Mutational analysis of a nanobody designed against a MarR family regulator

Target, a MarR family transcriptional regulator from Actinomycetes: MLLTLPGFLDAQLQRDEDLSLFGYLVMAGLSDAPERTLRMSELAVLTQGSLSRLSHAVAKLERNGWVERRPCPGNGRVTIATLTDAGTAKLVAAAPGHVAAVRRLVTDPLGPELFARLGEASRRILDVTAGPGYPAIPRRAEERTDDRTDDRADDRTDNGADNGA

Starting binder, a nanobody (VHH): QVQLVESGGGVVQPGRSLRLSCAASPVIFNYNVMGWYRQAPGKQRELVAYIRRKDDISRYADSVKGRFTISRDNSKNTMYLQMNSLKPEDTAVYYCARLRLSIYPEIYWGQGTQVTVSS

Predicted starting complex, target first:
């Protein structure tokens, strides 16, 4: 599963959107960031890719006009990446098919209870791999947003419902 | 359980207008984009328009640009699609959606409302 599932999701995005799974995750990570902007080093941590892999993926996204890189204001040694309006449009267009594929391959076969247990099991493994002896994933303080209220209630959505049509 | 409810669909003649509405129950805030999608018979679901939650910047598919307008009323937790100068090719089931675009994406869909444009 861990070695093959990313391949199925990548094939779906390539077929449907001409977009790699990693490219999708880069754009999605930027979409959720303040001003749709992250430092390249932060984006690499978020997407769990090497800086080299990330730079290669971003170069492809730049050629499509979906992401832009520029020197960080006030520190020209730091490169930032920003999701463009065209990149947001691409992501919004691609997301329904991708989420539907995730539901078909993962969520539906498991059902809500087993999916929740998979989430707990995954979290326990991540606690070990984020500990001493493994590279830590730096936690980024997020800017406070106006969507903080009862997100936990919304996050507990019924995954058994077929929202993907 | 979150439900999005569309209204305002129907049968109209070419050149006429319709206004679609979409409200969420209960109110949810875990999203960064709201959008309208449509699916014509025998075709895949396609994006029509979206509006970004934080800054209300909107974007439209080329086929509807200048004719359709997406908007929202935060106080009523409702999104709208004003559809002017309707054409037969606009015939489809229209779905509203609220999207969390992140590395852990989430989409809430409406049930869909039929729009039929015919003479």
């Amino acid at each position: 599963m861990l070695l093959t599932l990313p391949g199925f999701l990548d094939a779906q995005l390539q077929r449907d959107e001409d977009l790699s799974l990693f490219g999708y995750l880069v754009m999605a990570g930027l979409s959720d960031a303040p001003e749709r902007t992250l430092r390249m080093s932060e984006l690499a941590v978020l997407t769990q890719g090497s800086l080299s892999r990330l730079s290669h993926a971003v170069a492809k996204l730049e050629r499509n006009g979906w992401v832009e890189r520029r020197p960080c204001p006030g520190n020209g040694r730091v490169t930032i990446a920003t999701l463009t309006d065209a990149g947001t449009a691409k992501l919004v267009a691609a997301a329904p098919g991708h989420v539907a594929a995730v539901r078909r391959l993962v969520t539906d076969p498991l059902g809500p209870e087993l999916f929740a247990r998979l989430g707990e099991a995954s979290r326990r493994i991540l606690d070990v791999t984020a500990g001493p002896g493994y590279p830590a994933i730096p936690r980024r303080a997020e800017e406070r947003t106006d969507d903080r209220t009862d997100d936990r209630a919304d996050d507990r959505t019924d995954n058994g419902a077929d929202n993907g049509a | 359980q979150v439900q999005l409810v569309e209204s305002g669909g129907g049968v109209v003649q070419p050149g006429r207008s319709l206004r679609l509405s979409c409200a969420a129950s209960p109110v949810i805030f875990n999203y960064n984009v709201m959008g309208w999608y449509r699916q014509a018979p025998g075709k895949q679901r396609e994006l029509v328009a979206y509006i970004r939650r934080k800054d209300d910047i909107s974007r439209y598919a080329d086929s509807v640009k200048g004719r359709f307008t997406i908007s929202r009323d935060n106080s009523k937790n409702t999104m709208y699609l004003q559809m002017n100068s309707l054409k037969p090719e606009d015939t489809a089931v229209y779905y509203c959606a609220r999207l969390r675009l992140s590395i852990y994406p989430e989409i809430y869909w409406g049930q869909g409302t039929q729009v039929t444009v015919s003479s």

The site is mostly helical. Target Leu91, Val92, Ala95, Pro96 and Val99 form a hydrophobic surface, with Asp32, Arg36 and Asp85 supplying charge nearby. The binder covers it mainly with CDR2, CDR3 and framework residues. All structures and binding effects described here are inferred by computation, not observed.

Numbering is sequential along each chain and follows no antibody scheme. Each trial mutates the template, the best binder so far.

Trial 1. Y31N replaces a CDR1 tyrosine that has no stable target contact. Predicted affinity falls. Asn31 packs against target Asp32 and hydrogen-bonds to it, and the binder shifts, gaining CDR3 contacts. These gains do not explain the decline.

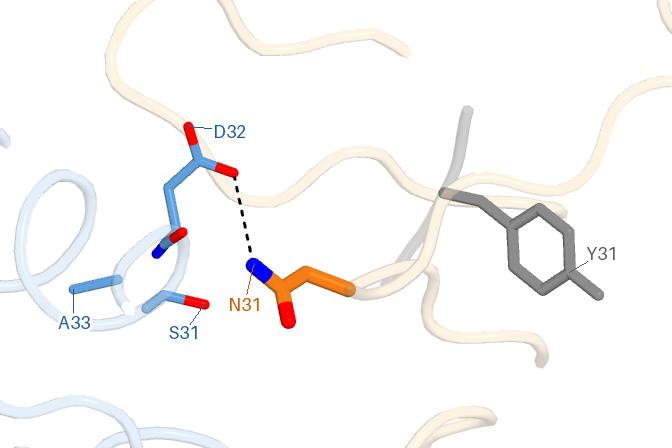
Y31N near target Ser31, Asp32 and Ala33, with the old side chain gray, the new one orange and target residues blue. Here and below, any dashes link polar atoms that lie close in one sampled model; the text follows the consensus of the predictions, so the two can differ.

Trial 2. R100Q and I107Y alter CDR3, where Arg100 forms a salt bridge with target Asp32 and Ile107 lies against target Ala95, Pro96 and Val99. The variant ranks far worse. In a shifted pose, Gln100 offers Asp32 only a hydrogen bond, and Tyr107 loses Ala95. Lost charge pairing, added bulk or both may be responsible.

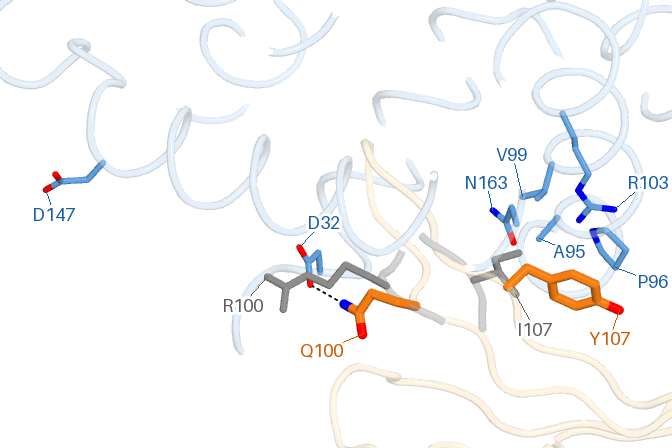
R100Q and I107Y with target Asp32, Ala95, Pro96 and Val99.

Trial 3. R52Y removes a CDR2 arginine that pairs with target Asp85 but rests against the like-charged target Arg36. Predicted affinity is essentially unchanged, and the template stays. Tyr52 contacts Arg36 and hydrogen-bonds to the target Ser31 backbone, while binder Arg59 takes over the salt bridge, perhaps compensating.

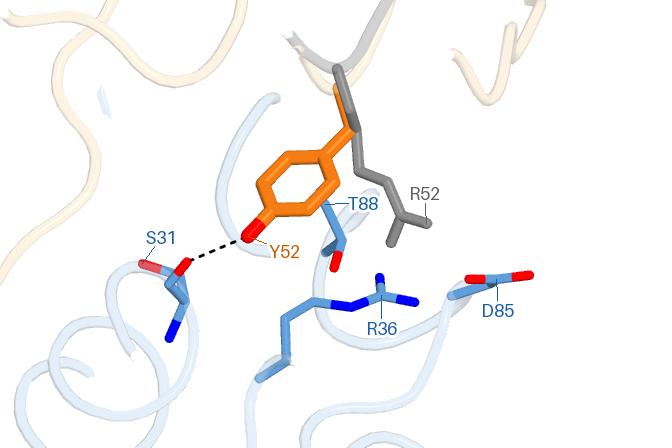
R52Y among target Ser31, Arg36, Asp85 and Thr88.

Trial 4. F29A shortens a CDR1 residue with no lasting target contact, and S102G removes a CDR3 side chain touching target Asp32. The modelled interface improves, and both mutations enter the template. The binder repositions, forming backbone hydrogen bonds from Gly102 to target Tyr24 and from Ile103 to target Asp32, while its Leu99 reaches target Val92. Glycine's flexibility may let the loop settle, but neither mutation is tested alone.

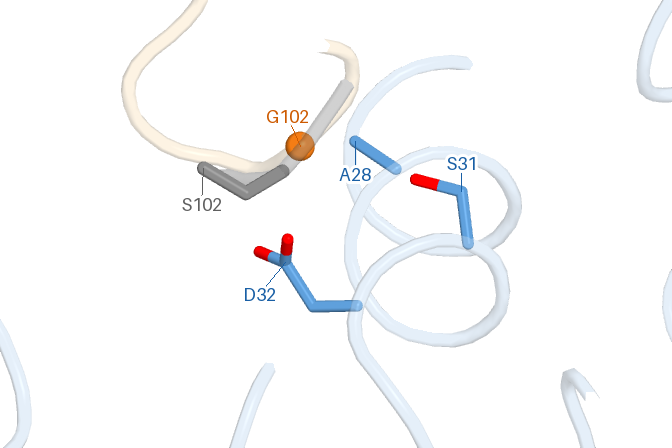
S102G beside target Ala28, Ser31 and Asp32.

Trial 5. Y104S replaces a CDR3 tyrosine that makes no consistent target contact. The variant ties with the template and is set aside. Ser104 is equally unengaged, suggesting that the ring is dispensable, although binder Arg52 loses its bridge to target Asp85.

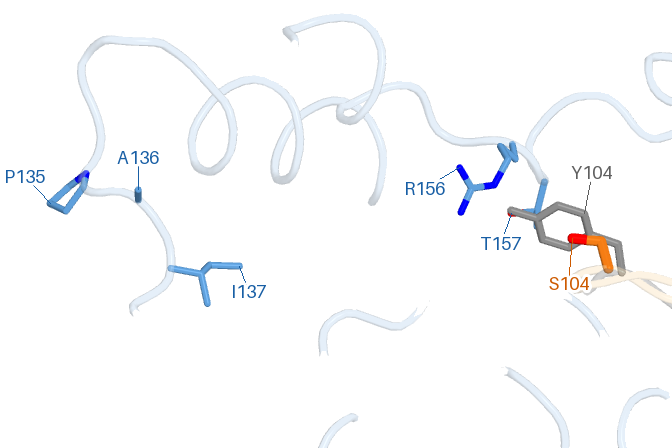
Y104S with target Pro135, Ala136 and Ile137.

Trial 6. I107V trims a residue that contacts target Pro96 and Val99 and bonds through its backbone to target Arg103. The ranking barely moves, so Ile107 stays. Val107 loses Pro96, but binder Leu99 picks it up, possibly offsetting the smaller side chain.

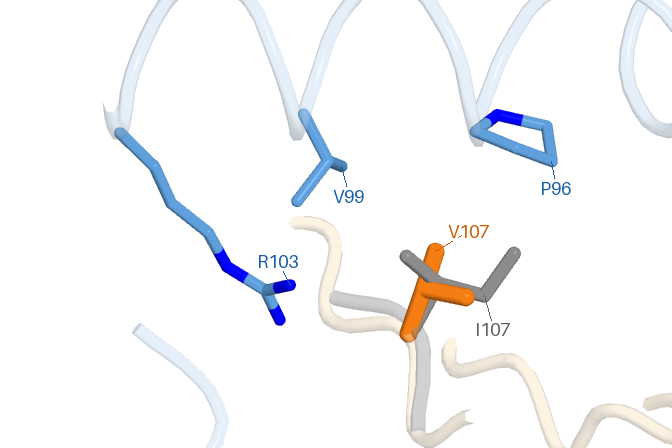
I107V near target Pro96, Val99 and Arg103.

Trial 7. P105N and I107L change two CDR3 residues resting on target Val99, the second also on Pro96. Predicted affinity is lower. Leu107 preserves the isoleucine's contacts and Asn105 hydrogen-bonds to target Tyr24, but binder Gly102 loses that partner, and binder Leu99 and Leu101 leave target Val92. Removing proline may loosen the loop, though Leu107 could contribute.

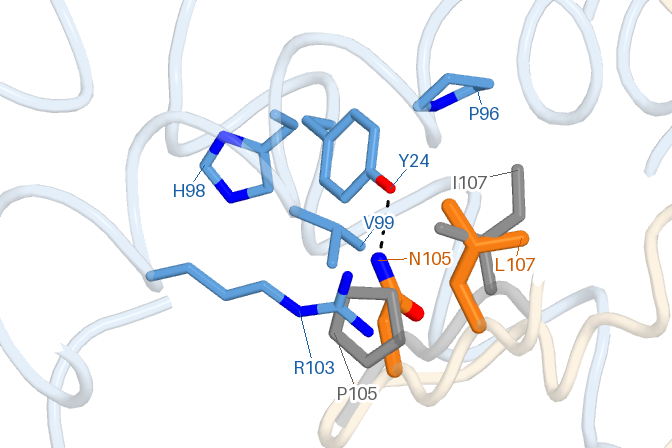
P105N and I107L with target Tyr24, Pro96 and Val99.

Trial 8. L101R replaces the CDR3 leucine lying against target Leu91 and Val92. Predicted affinity falls sharply. The variant cannot be placed reliably on the target, plausibly because this hydrophobic patch accommodates a charge poorly.

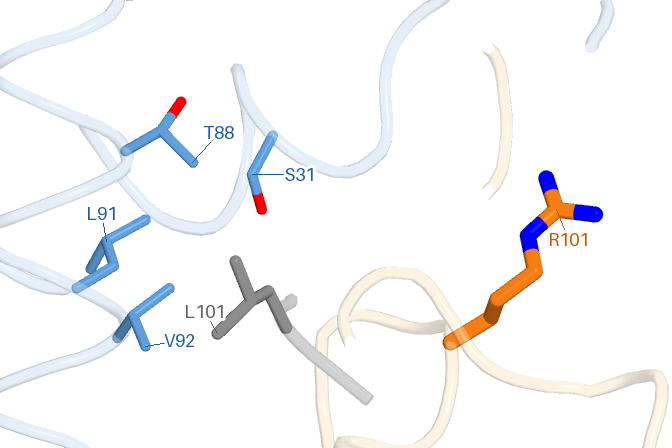
L101R superimposed on the earlier pose, near target Leu91 and Val92.

Trial 9. Y50F removes the hydroxyl from a CDR2 tyrosine that covers target Thr88, Ala89 and Val92 and hydrogen-bonds to the Ala89 backbone. The two are comparable by the score, and Tyr50 remains. Phe50 loses the bond but keeps the packing, so the ring probably does most of the work.

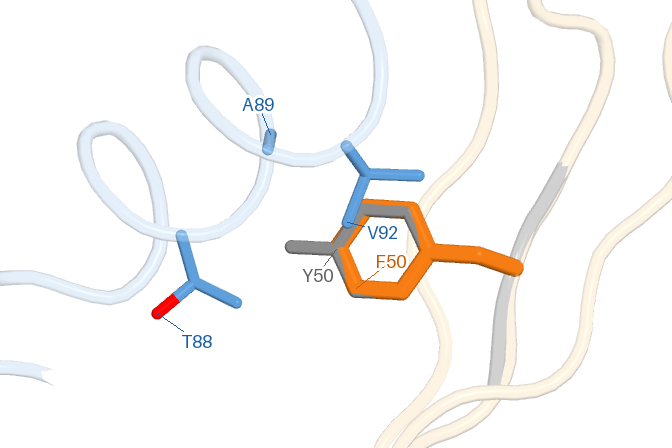
Y50F against target Thr88, Ala89 and Val92.

Trial 10. L101N substitutes an amide for the leucine on target Leu91 and Val92. The modelled interface deteriorates. Asn101 only grazes these residues and their neighbours, suggesting that even an uncharged polar group is a poor substitute for hydrophobic packing here.

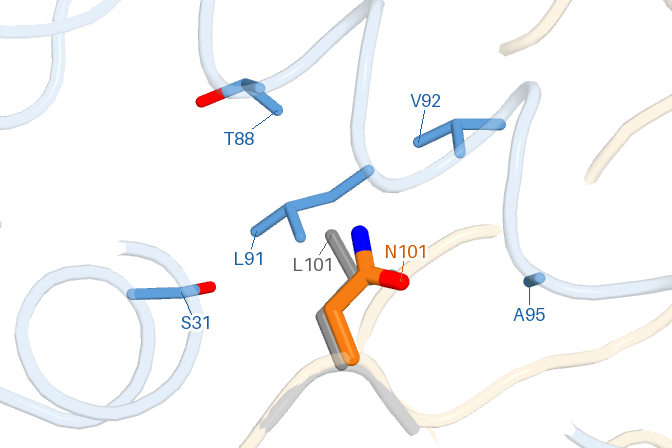
L101N among target Ser31, Leu91, Val92 and Ala95.

Trial 11. R52W replaces the arginine paired with target Asp85 near target Arg36. The variant is inferior by the score. Trp52 contacts target Ser31, Arg36 and Thr88, but the binder moves, and CDR3 loses contacts with target Ala28, Asp32 and Val92. Since tyrosine was tolerated on the earlier template, bulk seems a likelier cause than lost charge.

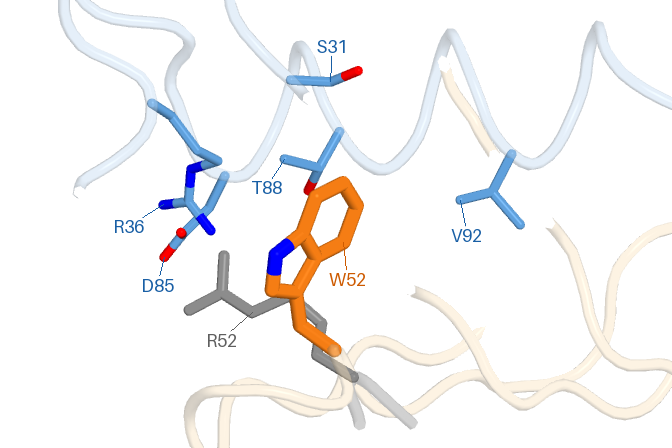
R52W with target Ser31, Arg36, Asp85 and Thr88.

Trial 12. I103L changes the branching of a CDR3 residue that touches target Ala28, Gly29 and Leu46 and bonds through its backbone to target Asp32. Predicted affinity holds level, and the template is retained. Leu103 keeps these contacts and adds target Leu25; either isomer appears to fit.

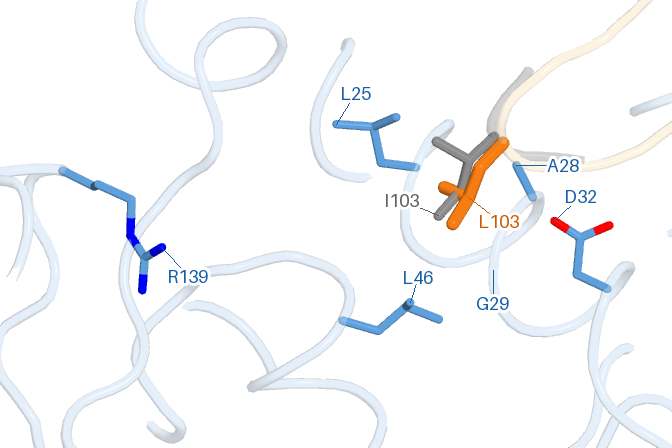
I103L near target Leu25, Ala28, Gly29 and Leu46.

Trial 13. L99I alters a CDR3 leucine in contact with target Val92. Predicted affinity rises, and Ile99 joins the template. It merely brushes target Val92 and Ala95, so direct contacts do not explain the gain. Its β-branching might favor the bound loop shape.

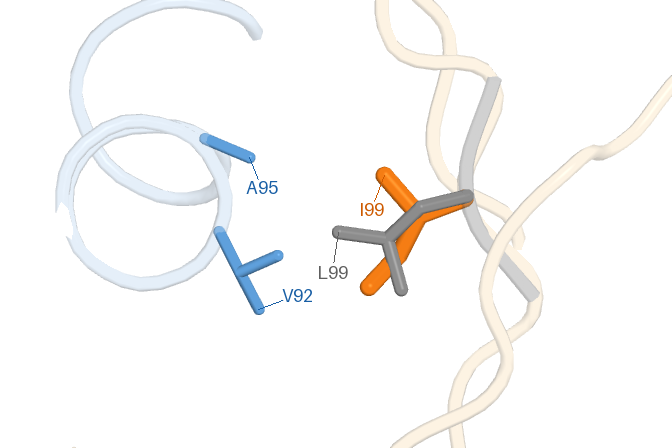
L99I beside target Val92 and Ala95.

Trial 14. R100W and E106R replace CDR3 residues salt-bridged to target Asp32 and Arg103, respectively. This combination ranks worse. Both new side chains hardly reach the target, and the backbone bond from binder Ile107 to Arg103 disappears. Lost charge complementarity is the likely cause, with each mutation's share unknown.

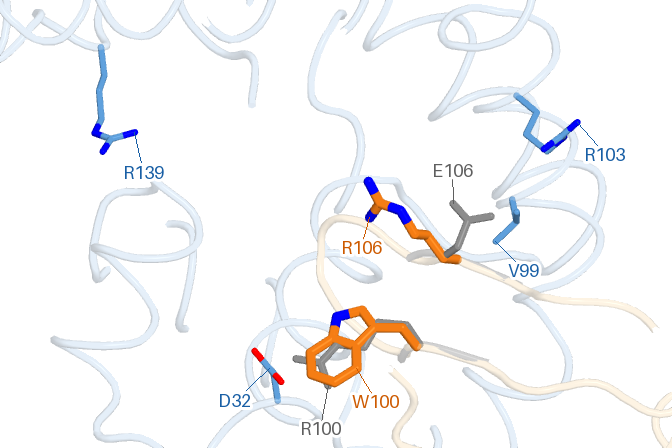
R100W and E106R with target Asp32, Val99 and Arg103.

Trial 15. P26G and V27F change CDR1 residues lacking persistent target contacts. Predicted affinity is similar, and neither is carried forward. The new residues also stay off the interface, which probably explains the tolerance.

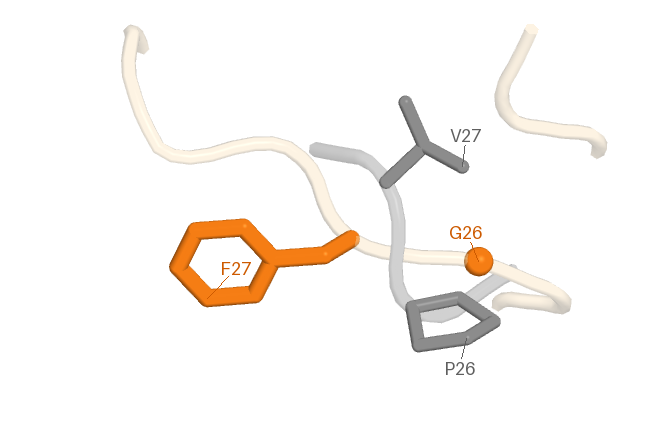
P26G and V27F, with no target residue close enough to draw.

Trial 16. I103L is applied to the Ile99 template, where Ile103 touches target Leu25, Ala28, Gly29 and Leu46. It ranks about equally and is not adopted. Leu103 gives up Leu25 and gains a backbone bond to target Asp32, apparently an even exchange.

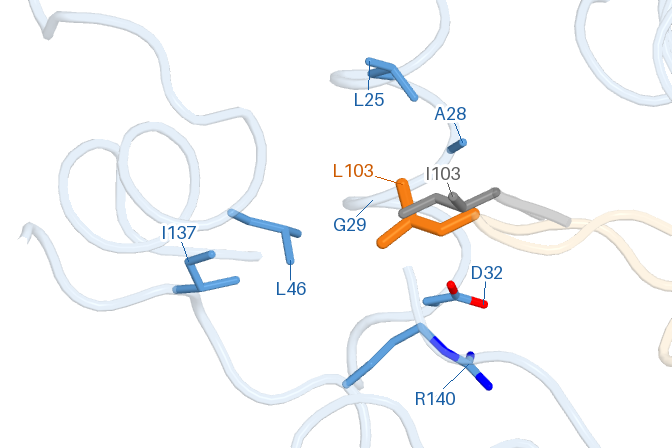
I103L among target Leu25, Ala28, Asp32 and Leu46.

Trial 17. L101F puts an aromatic ring in place of the leucine on target Leu91 and Val92. The variant is superior by the score and becomes the template. Phe101 keeps both contacts and extends to target Ala28 and Ser31. As the pose adjusts, binder Asn32 hydrogen-bonds to target Ser31 and Asp32, while framework Tyr37 and Leu47 lose contacts. The larger nonpolar side chain probably helps by spanning both helical segments.

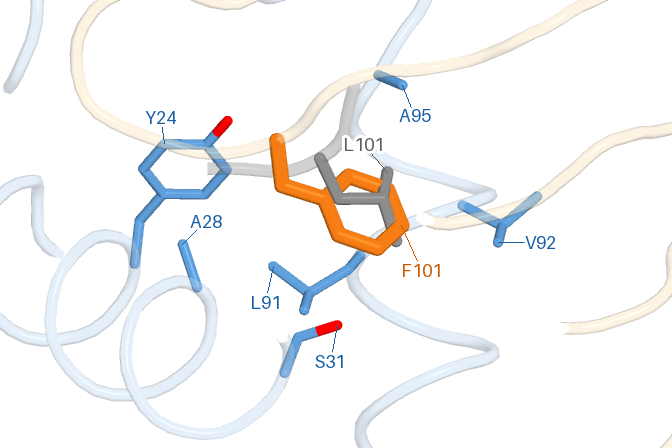
L101F with target Ala28, Ser31, Leu91 and Val92.

Trial 18. N32Y replaces the CDR1 asparagine bonded to target Ser31 and Asp32, and S58Y changes a CDR2 serine without stable target contacts. Predicted affinity is lower. Neither tyrosine engages the target steadily, and in the shifted pose binder Arg52 loses target Asp85 and Thr88. The lost polar contacts may explain the result, though the mutations are not separated.

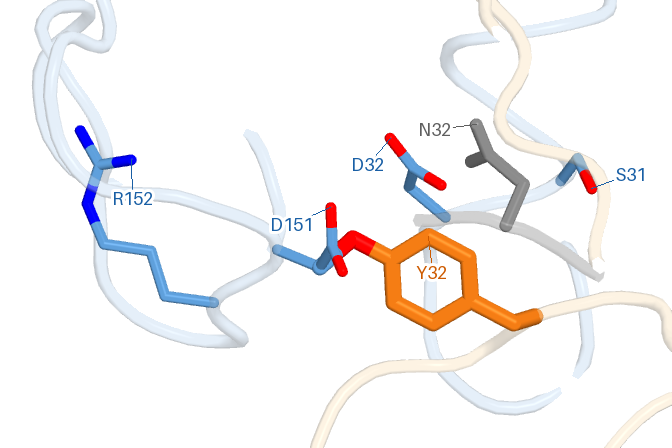
N32Y near target Ser31 and Asp32.

The best design, from trial 17, carries F29A, L99I, L101F and S102G. It ranks far better than the start, and its interface is predicted with confidence.

Final sequence: QVQLVESGGGVVQPGRSLRLSCAASPVIANYNVMGWYRQAPGKQRELVAYIRRKDDISRYADSVKGRFTISRDNSKNTMYLQMNSLKPEDTAVYYCARIRFGIYPEIYWGQGTQVTVSS

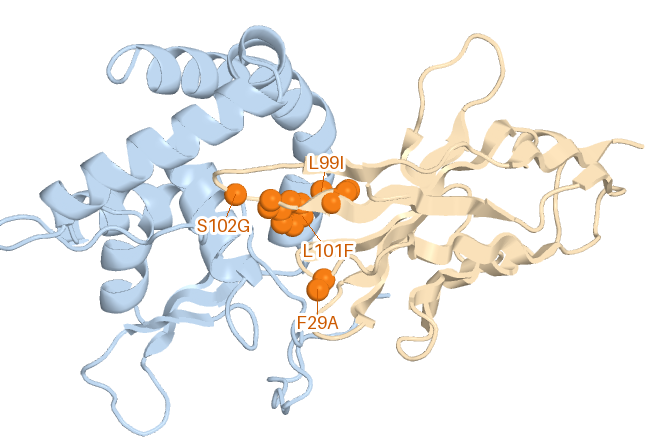
The final complex, with the target pale blue, the binder pale orange and mutated side chains as orange spheres.

Against this target, the predictions favor a hydrophobic centre flanked by complementary charges. Binder position 101 does best with a large nonpolar side chain against target Leu91 and Val92: phenylalanine outranks leucine, while asparagine and especially arginine fare worse. An aromatic ring at binder position 50 covers target Thr88, Ala89 and Val92, with or without a hydroxyl. Binder Pro105 and isoleucine or valine at 107 cover target Val99. In CDR3, Ile99 is also favored, as is Gly102, tested only alongside F29A.

Around this centre, the best model pairs binder Arg100 with target Asp32, binder Glu106 with target Arg103, and binder Asn32 with target Ser31 and Asp32. The evidence for keeping these comes from double mutations. Binder position 52 accepts arginine or tyrosine. The predictions discourage tryptophan there, polar residues at 101, and combinations that remove Pro105, Asn32 or the CDR3 salt bridges.